Reshaping a minibinder against the lipoprotein LolB

The target is the outer-membrane lipoprotein LolB from Comamonadaceae: MKRRLALCAGWAGLLLAAGCASPGGPPKDAGAGQAWSGRLSLRVDSEPVQTFSALFELRGASHAGELVLTSPIGNTLAQLHWSPGEALLRNGSDTRRFDSVDALIEAATGAVIPVGALFGWLSGREDRVPGWRPDLSQIRAGRLQATRESPQPRADLRIVFERA

Our starting design is a 66-residue minibinder: SRERLRRAMERFFEEIAEDLREGLRERGLDVRDFDREIREKDIDDFEDIMDIFDYALELYEKYIKQ

Predicted structure:
Amino acid sequence: MKRRLALCAGWAGLLLAAGCASPGGPPKDAGAGQAWSGRLSLRVDSEPVQTFSALFELRGASHAGELVLTSPIGNTLAQLHWSPGEALLRNGSDTRRFDSVDALIEAATGAVIPVGALFGWLSGREDRVPGWRPDLSQIRAGRLQATRESPQPRADLRIVFERA
Amino acid sequence: SRERLRRAMERFFEEIAEDLREGLRERGLDVRDFDREIREKDIDDFEDIMDIFDYALELYEKYIKQ
Repeated sequence: MKRRLALCAGWAGLLLAAGCASPGGPPKDAGAGQAWSGRLSLRVDSEPVQTFSALFELRGASHAGELVLTSPIGNTLAQLHWSPGEALLRNGSDTRRFDSVDALIEAATGAVIPVGALFGWLSGREDRVPGWRPDLSQIRAGRLQATRESPQPRADLRIVFERA
Repeated sequence: SRERLRRAMERFFEEIAEDLREGLRERGLDVRDFDREIREKDIDDFEDIMDIFDYALELYEKYIKQ
């Protein structure tokens, strides 16, 4: 039941995914140079096992960025924005504010994916996140795996990507 | 825990197949060939959730995007 909502959370429409061809961002700096797209999957070894998968577009940096999640058939599942002091989830016409990027990500995907670290990991840097172990051995092939061993339950994040 | 993963993969596969089927119906497309392909797919061919998601992208290209 919850999985249908997660996969189809974008029924309200792709129309809002067009938000922000970067309307307010710094014109030429790191936000434009830090962009990836691809597919991600997350498995949390709870009982029952929880899963989430989506197409993604990630832009910006750890402290200020955007993540757009899309279903296989093109529906926008969520559009996430964060900056210092601000973390917003857009889903259709609904906008929700969160206290942190972690809370924002958990609401969108079902688990705390360390999105701030992805900017390093996808660039080939082994940024440290307590409890997470990234495997960067396949980064040049556009593949990342990262596991969270602590706290329980265990989580397994897999990303297939390219620079956008 | 392999049995738990397999059950989760089955649930995900069923959900994503239904989403694709609904996509076909919304566009007035025939679902018979899609349904046959889904029925014949062996879930044990998948190693992980990402494999199922990639399969869904292939089915989208084949049956919806053409």

The site spans the target's strands, including R39, S41, T51, S53, L55 and R158, and loops bearing E47, V49 and S71 to I73. The binder lays helix 3 across the strands and reaches the loops with helix 1. All the structures and effects here are computed, and none has been confirmed by experiment.

Does pairing I16Q with I49V disrupt the binder's association with the target? No, predicted association is promoted, and this variant becomes the running best. Binder residue 16 now only grazes target P72, while residue 49 keeps target T51 but loses S41. The pose shifts, bringing binder Y60 onto target P72 and taking binder L57 off target R39. This comparison cannot divide the credit between the substitutions.

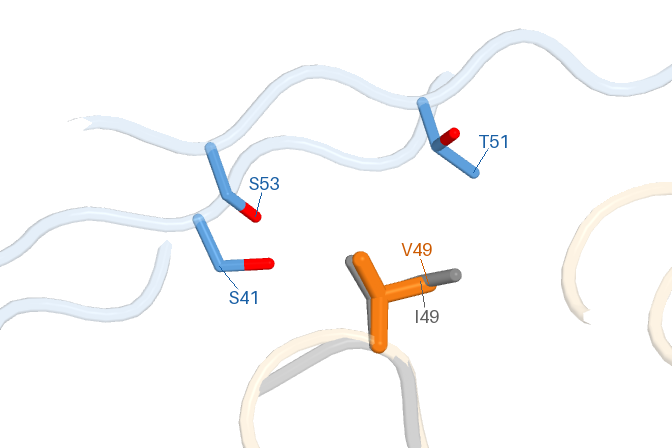
I49V, with the old side chain gray, the new one orange, and target S41, T51 and S53 blue. Throughout, dashed lines are the polar contacts of just the one model drawn; the description keeps to bonds found in a majority of the models.

Assuming the L29R and V31P variant were built, would it beat the running best? Probably not; they are predicted to be even. Neither position holds a steady contact with the target before or after, although a shift in pose returns binder L57 to target R39. We keep neither substitution.

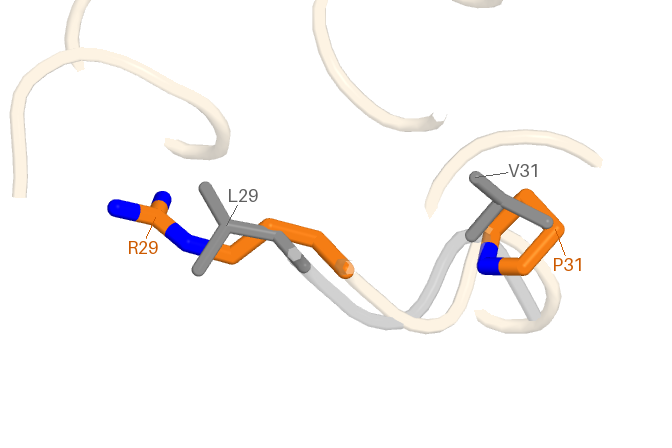
L29R and V31P, with no target residue close enough to draw.

Tighter or looser binding after M9L? Tighter, by prediction, so we carry it forward. Neither side chain steadily touches the target, but the pose shifts, settling binder F12 against target T51 and binder V49 against target S41. Perhaps the branched leucine helps indirectly, by changing how the helices sit.

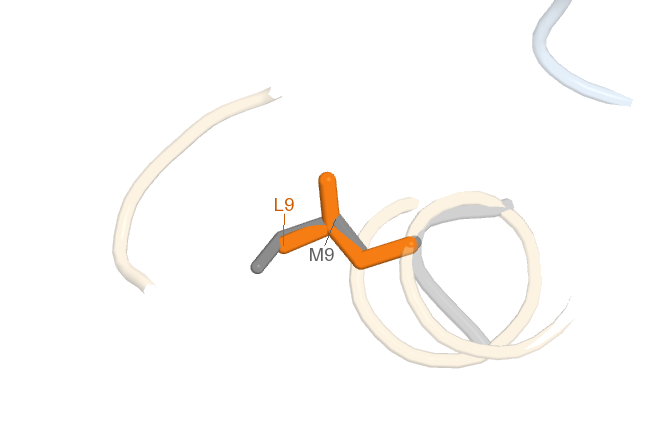
M9L, with no target residue within drawing distance.

Can you tell me whether D19E affects binding? It doesn't appear to in the prediction, and the running best stands. The aspartate in helix 1 only brushes target I73, whereas the longer glutamate rests against it and hydrogen bonds to target S71. Added contacts need not mean a net gain.

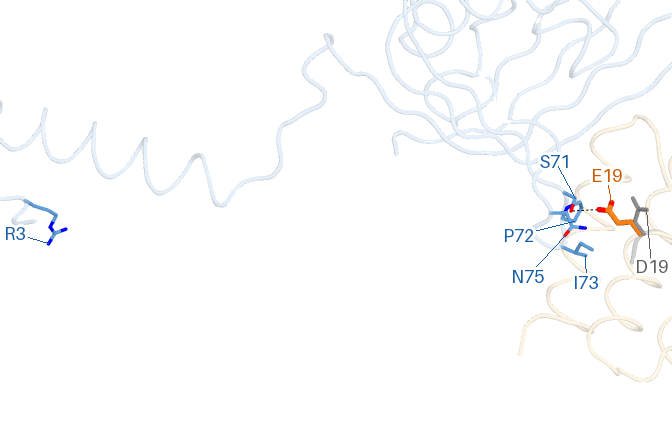
D19E beside target S71, P72 and I73.

Any binding penalty from V49I? None is predicted, and no bonus either, so valine stays. The restored isoleucine keeps target S41 and T51 and also reaches L42. Either branched side chain seems to suit this spot, hinting that I16Q mattered more in the opening pair, though the background has since changed.

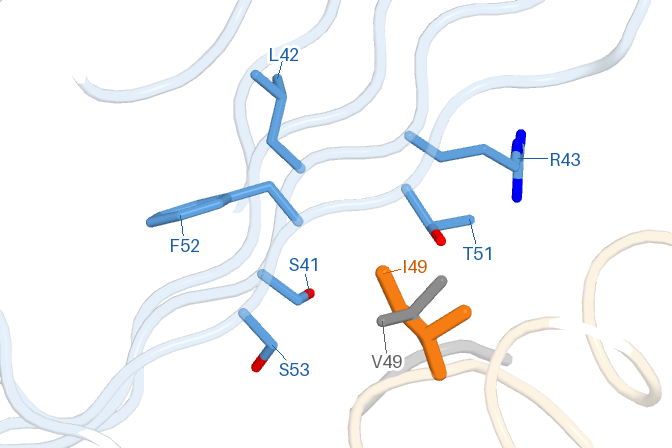
V49I beside target S41, L42 and T51.

Does D19I with D54W disrupt association? Yes, predicted association is severely disrupted, and no reliable pose emerges. In the running best, binder D19 hardly meets the target, but D54 forms a salt bridge with target R39. A bulky, neutral tryptophan cannot preserve that bridge, making it the likelier culprit, though neither substitution is tested alone.

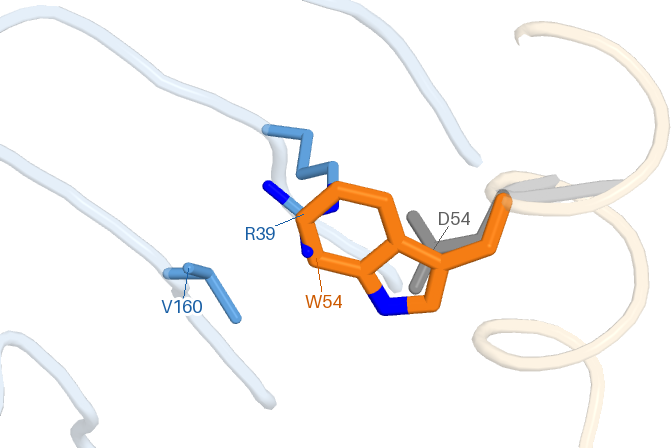
D54W beside target R39 and V160.

If the E18K and D19Y variant were built, would it outdo the running best? Probably not; it is expected to fall short. Binder residue 18 stays clear of the target, and the tyrosine merely skims target I73 and L77. The contacts do not explain the loss, though giving up negative charge near target R3 might contribute.

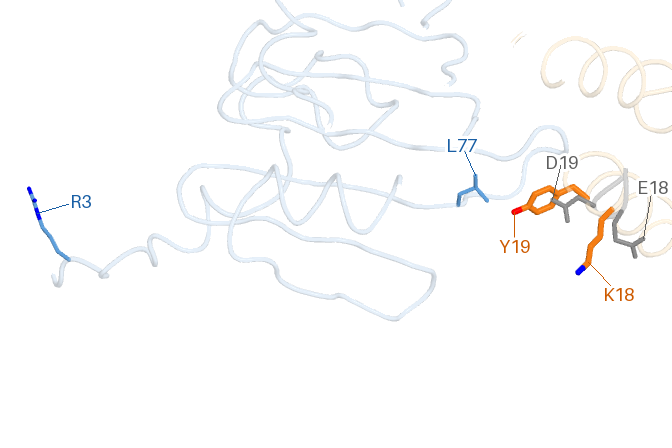
E18K and D19Y with target R3 and L77.

Tighter or looser after L20Y with L57E? Far looser, the prediction says, with no dependable pose. Beforehand, binder L20 lightly touches target I73, and binder L57 nestles against target L55 and P72. Putting a charge on that nonpolar patch is plausibly costly, but the larger tyrosine may share the blame.

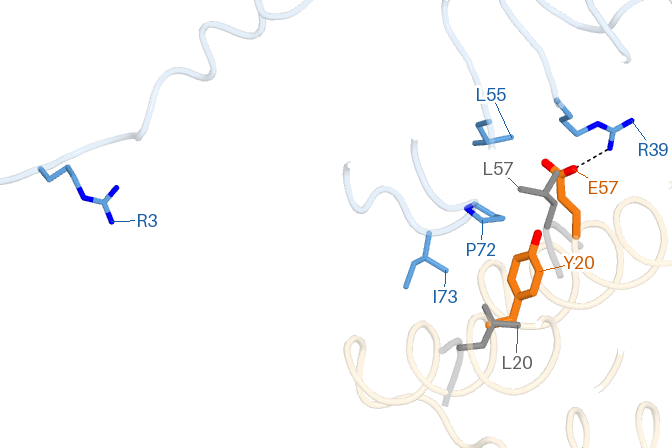
L20Y and L57E with target L55, P72 and I73.

Would you say R4L affects binding? It doesn't seem to, as modelled, and we retain arginine. Binder R4 forms a salt bridge with target E47, hydrogen bonds to the backbone of target S46 and leans on target V49. Leucine keeps only a glancing touch on that valine, so these polar contacts look dispensable, perhaps because water competes for them.

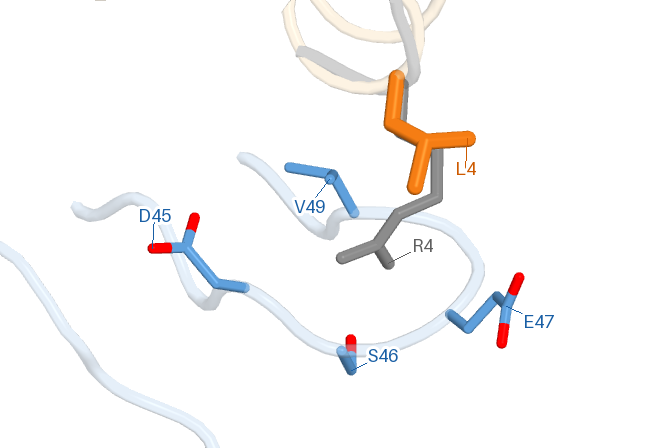
R4L beside target S46, E47 and V49.

Is there a binding penalty from E22Q? The prediction shows neither penalty nor bonus, and the running best is unchanged. This helix 1 position makes no lasting contact with the target as either acid or amide, which fits its indifference to the lost charge.

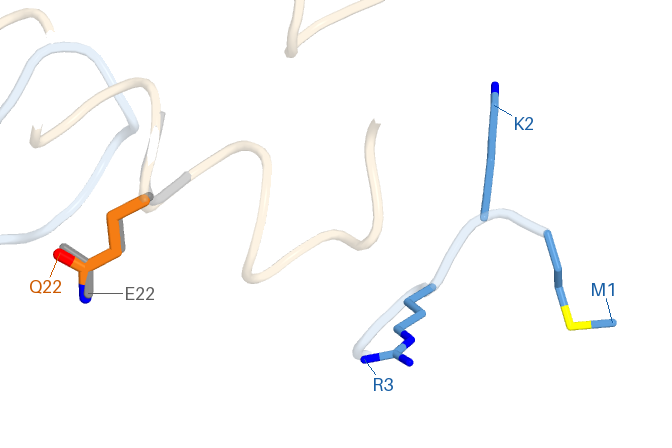
E22Q with target M1, K2 and R3.

Do F53Y and K65M together disrupt association? Yes, drastically in the prediction, which cannot place the binder with confidence. Binder K65 lies off the interface, whereas F53 fits among target R39, S53, A54, L55 and P72. Tyrosine's added hydroxyl may find neither room nor a partner there, although the pairing leaves that unproven.

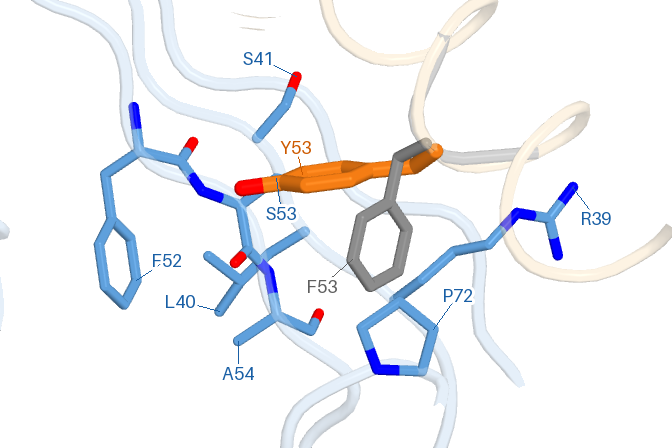
F53Y among target R39, S53, A54 and P72.

Suppose we built R11M with F53W: would it beat the running best? Probably not; it is predicted to fall far short, with no trustworthy pose. Methionine cannot reproduce the hydrogen bond from binder R11 to the backbone of target V49, and tryptophan may overfill the phenylalanine's seat. Either could be responsible.

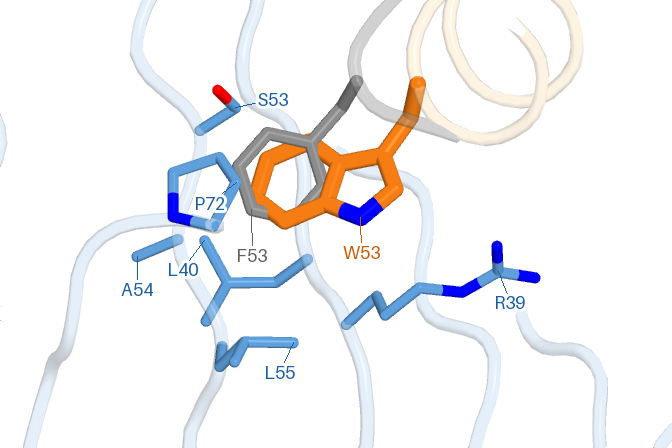
F53W among target R39, S53, L55 and P72.

Is binding tighter or looser after D19E with L57E? Much looser, as computed. Binder E19 again reaches target S71 and I73, but E57 loses target L55, keeping only P72. The pose shifts, and binder Y60 slips off that proline. Because D19E alone is harmless, the evidence points to L57E, presumably a poor match for this greasy surface.

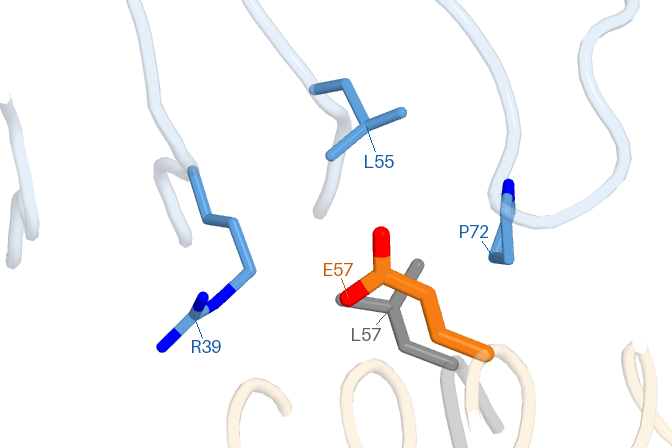
L57E beside target R39, L55 and P72.

Can you say whether E18D with R27E affects binding? Apparently not: predicted binding is about level, and we adopt neither. Binder residue 18 remains out of contact, and residue 27 gives up only a faint touch on target I73. Even a charge reversal seems tolerable at this fringe.

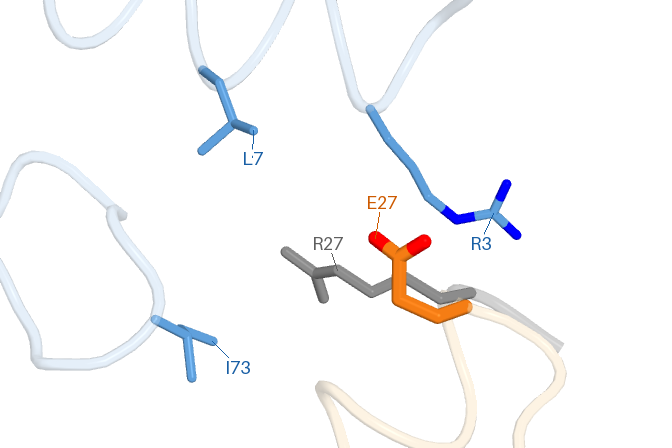
R27E with target R3, L7 and I73.

Any penalty from D54Y with K65L? Yes, a heavy predicted penalty, and the pose becomes uncertain. Binder K65 has no steady target contact to lose, while replacing D54 again removes the charge that pairs with target R39. That salt bridge looks important, though we cannot separate its loss from aromatic bulk or the accompanying substitution.

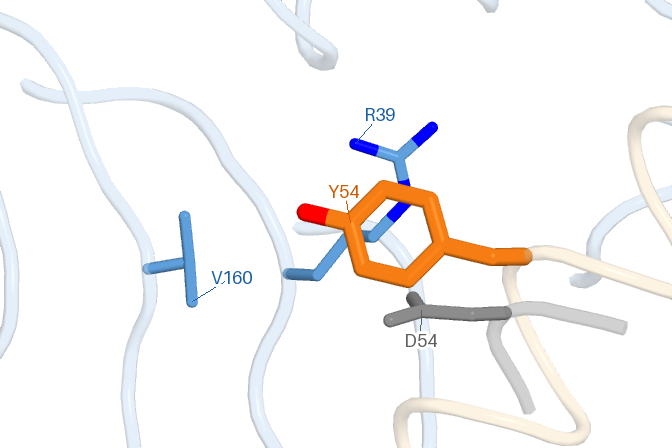
D54Y beside target R39 and V160.

Does R4T with D48E disrupt association? No, predicted association is unaffected, so the running best remains. Threonine, like leucine, abandons the polar bonds to target S46 and E47. In the binder's loop, E48 preserves the salt bridge to target R158 and also lies against it, suggesting that either acid serves.

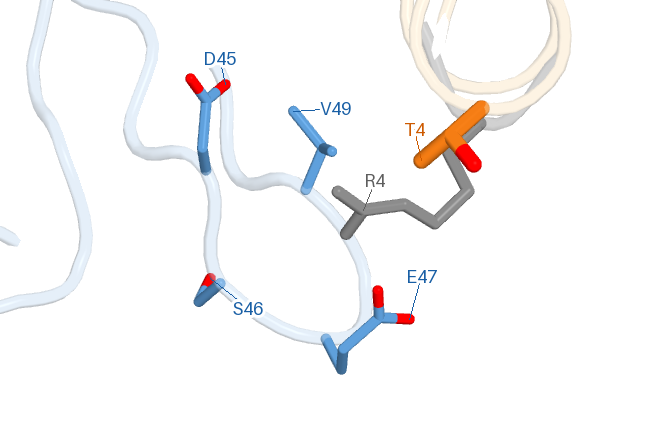
R4T beside target S46, E47 and V49.

Would a variant built with L9M and L29R bind better than the running best? Probably not; it is expected to trail badly. Neither position engages the target, yet binder F12 loses target T51 and binder V49 loses target S41, the very contacts that came with M9L. Since L29R was tolerated in an earlier pair, the return to methionine is the likelier cause.

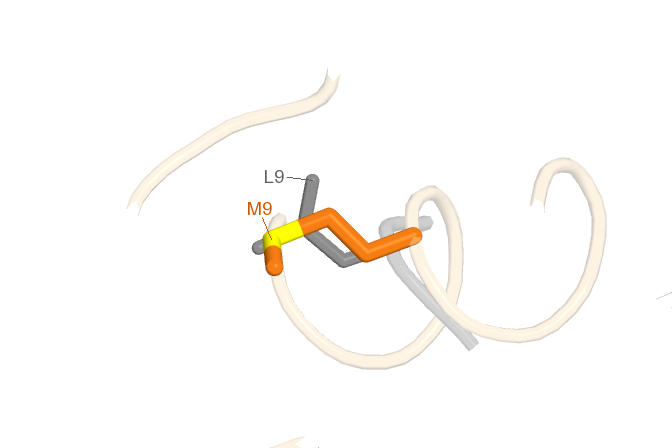
L9M, with no target residue near enough to show.

Tighter or looser after F12A with D19E? Tighter, the prediction says, and both join the running best. Alanine surrenders the ring's packing against target T51 and S53, scarcely reaching T51. Binder E19 hydrogen bonds to target S71 and presses on I73, where binder L20 now settles too. Since D19E alone brings no gain, F12A appears to make the difference, perhaps by letting helix 1 sit closer to that loop. Whether it needs E19 is untested.

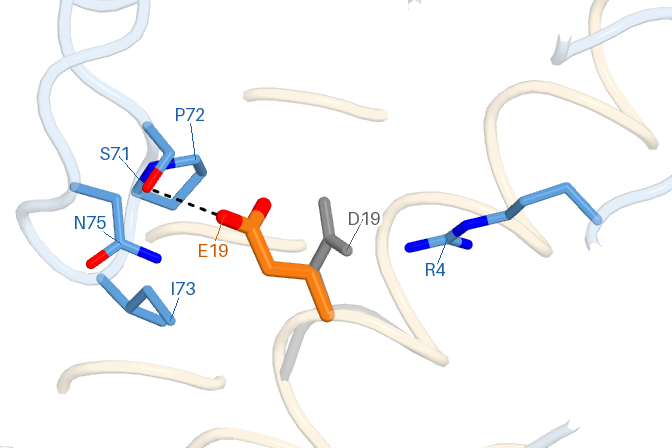
D19E beside target S71, P72, I73 and N75.

The best design overall carries M9L, F12A, I16Q, D19E and I49V, and is predicted to bind far better than the start: SRERLRRALERAFEEQAEELREGLRERGLDVRDFDREIREKDIDDFEDVMDIFDYALELYEKYIKQ

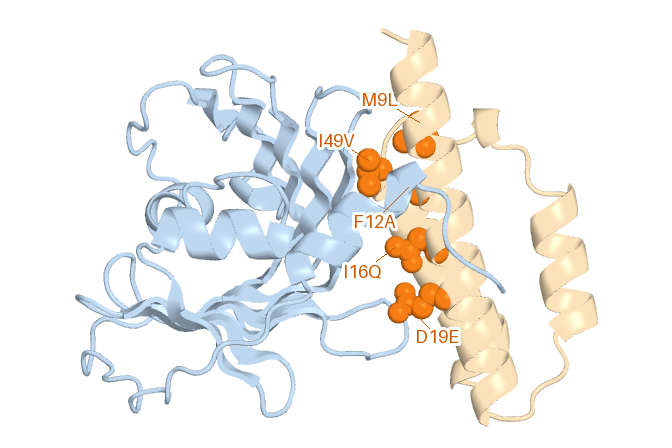
The whole final complex, with the target pale blue, the binder pale orange and the side chains that differ from the start as orange spheres.

So what does this target want? The predictions favor a largely nonpolar face on binder helix 3. That means valine or isoleucine at 49 against target S41 and T51, phenylalanine at 53 between the strands and target P72, and leucine at 57 on target L55 and P72. Binder M50, A56 and Y60 complete this face, though they are never varied. Acids flank it, with aspartate at 54 for target R39 and either acid at 48 for target R158.

On binder helix 1, the predictions favor leucine at 9, despite its lack of direct contact, and a small residue at 12 combined with glutamate at 19, which joins L20 on target I73. Glutamine at 16 is retained without being isolated, and binder positions 4, 22 and 27 tolerate the substitutions tried. The things to avoid are methionine at 9, an acid at 57 and, on the evidence of paired substitutions only, larger rings at 53 or aromatics at 54.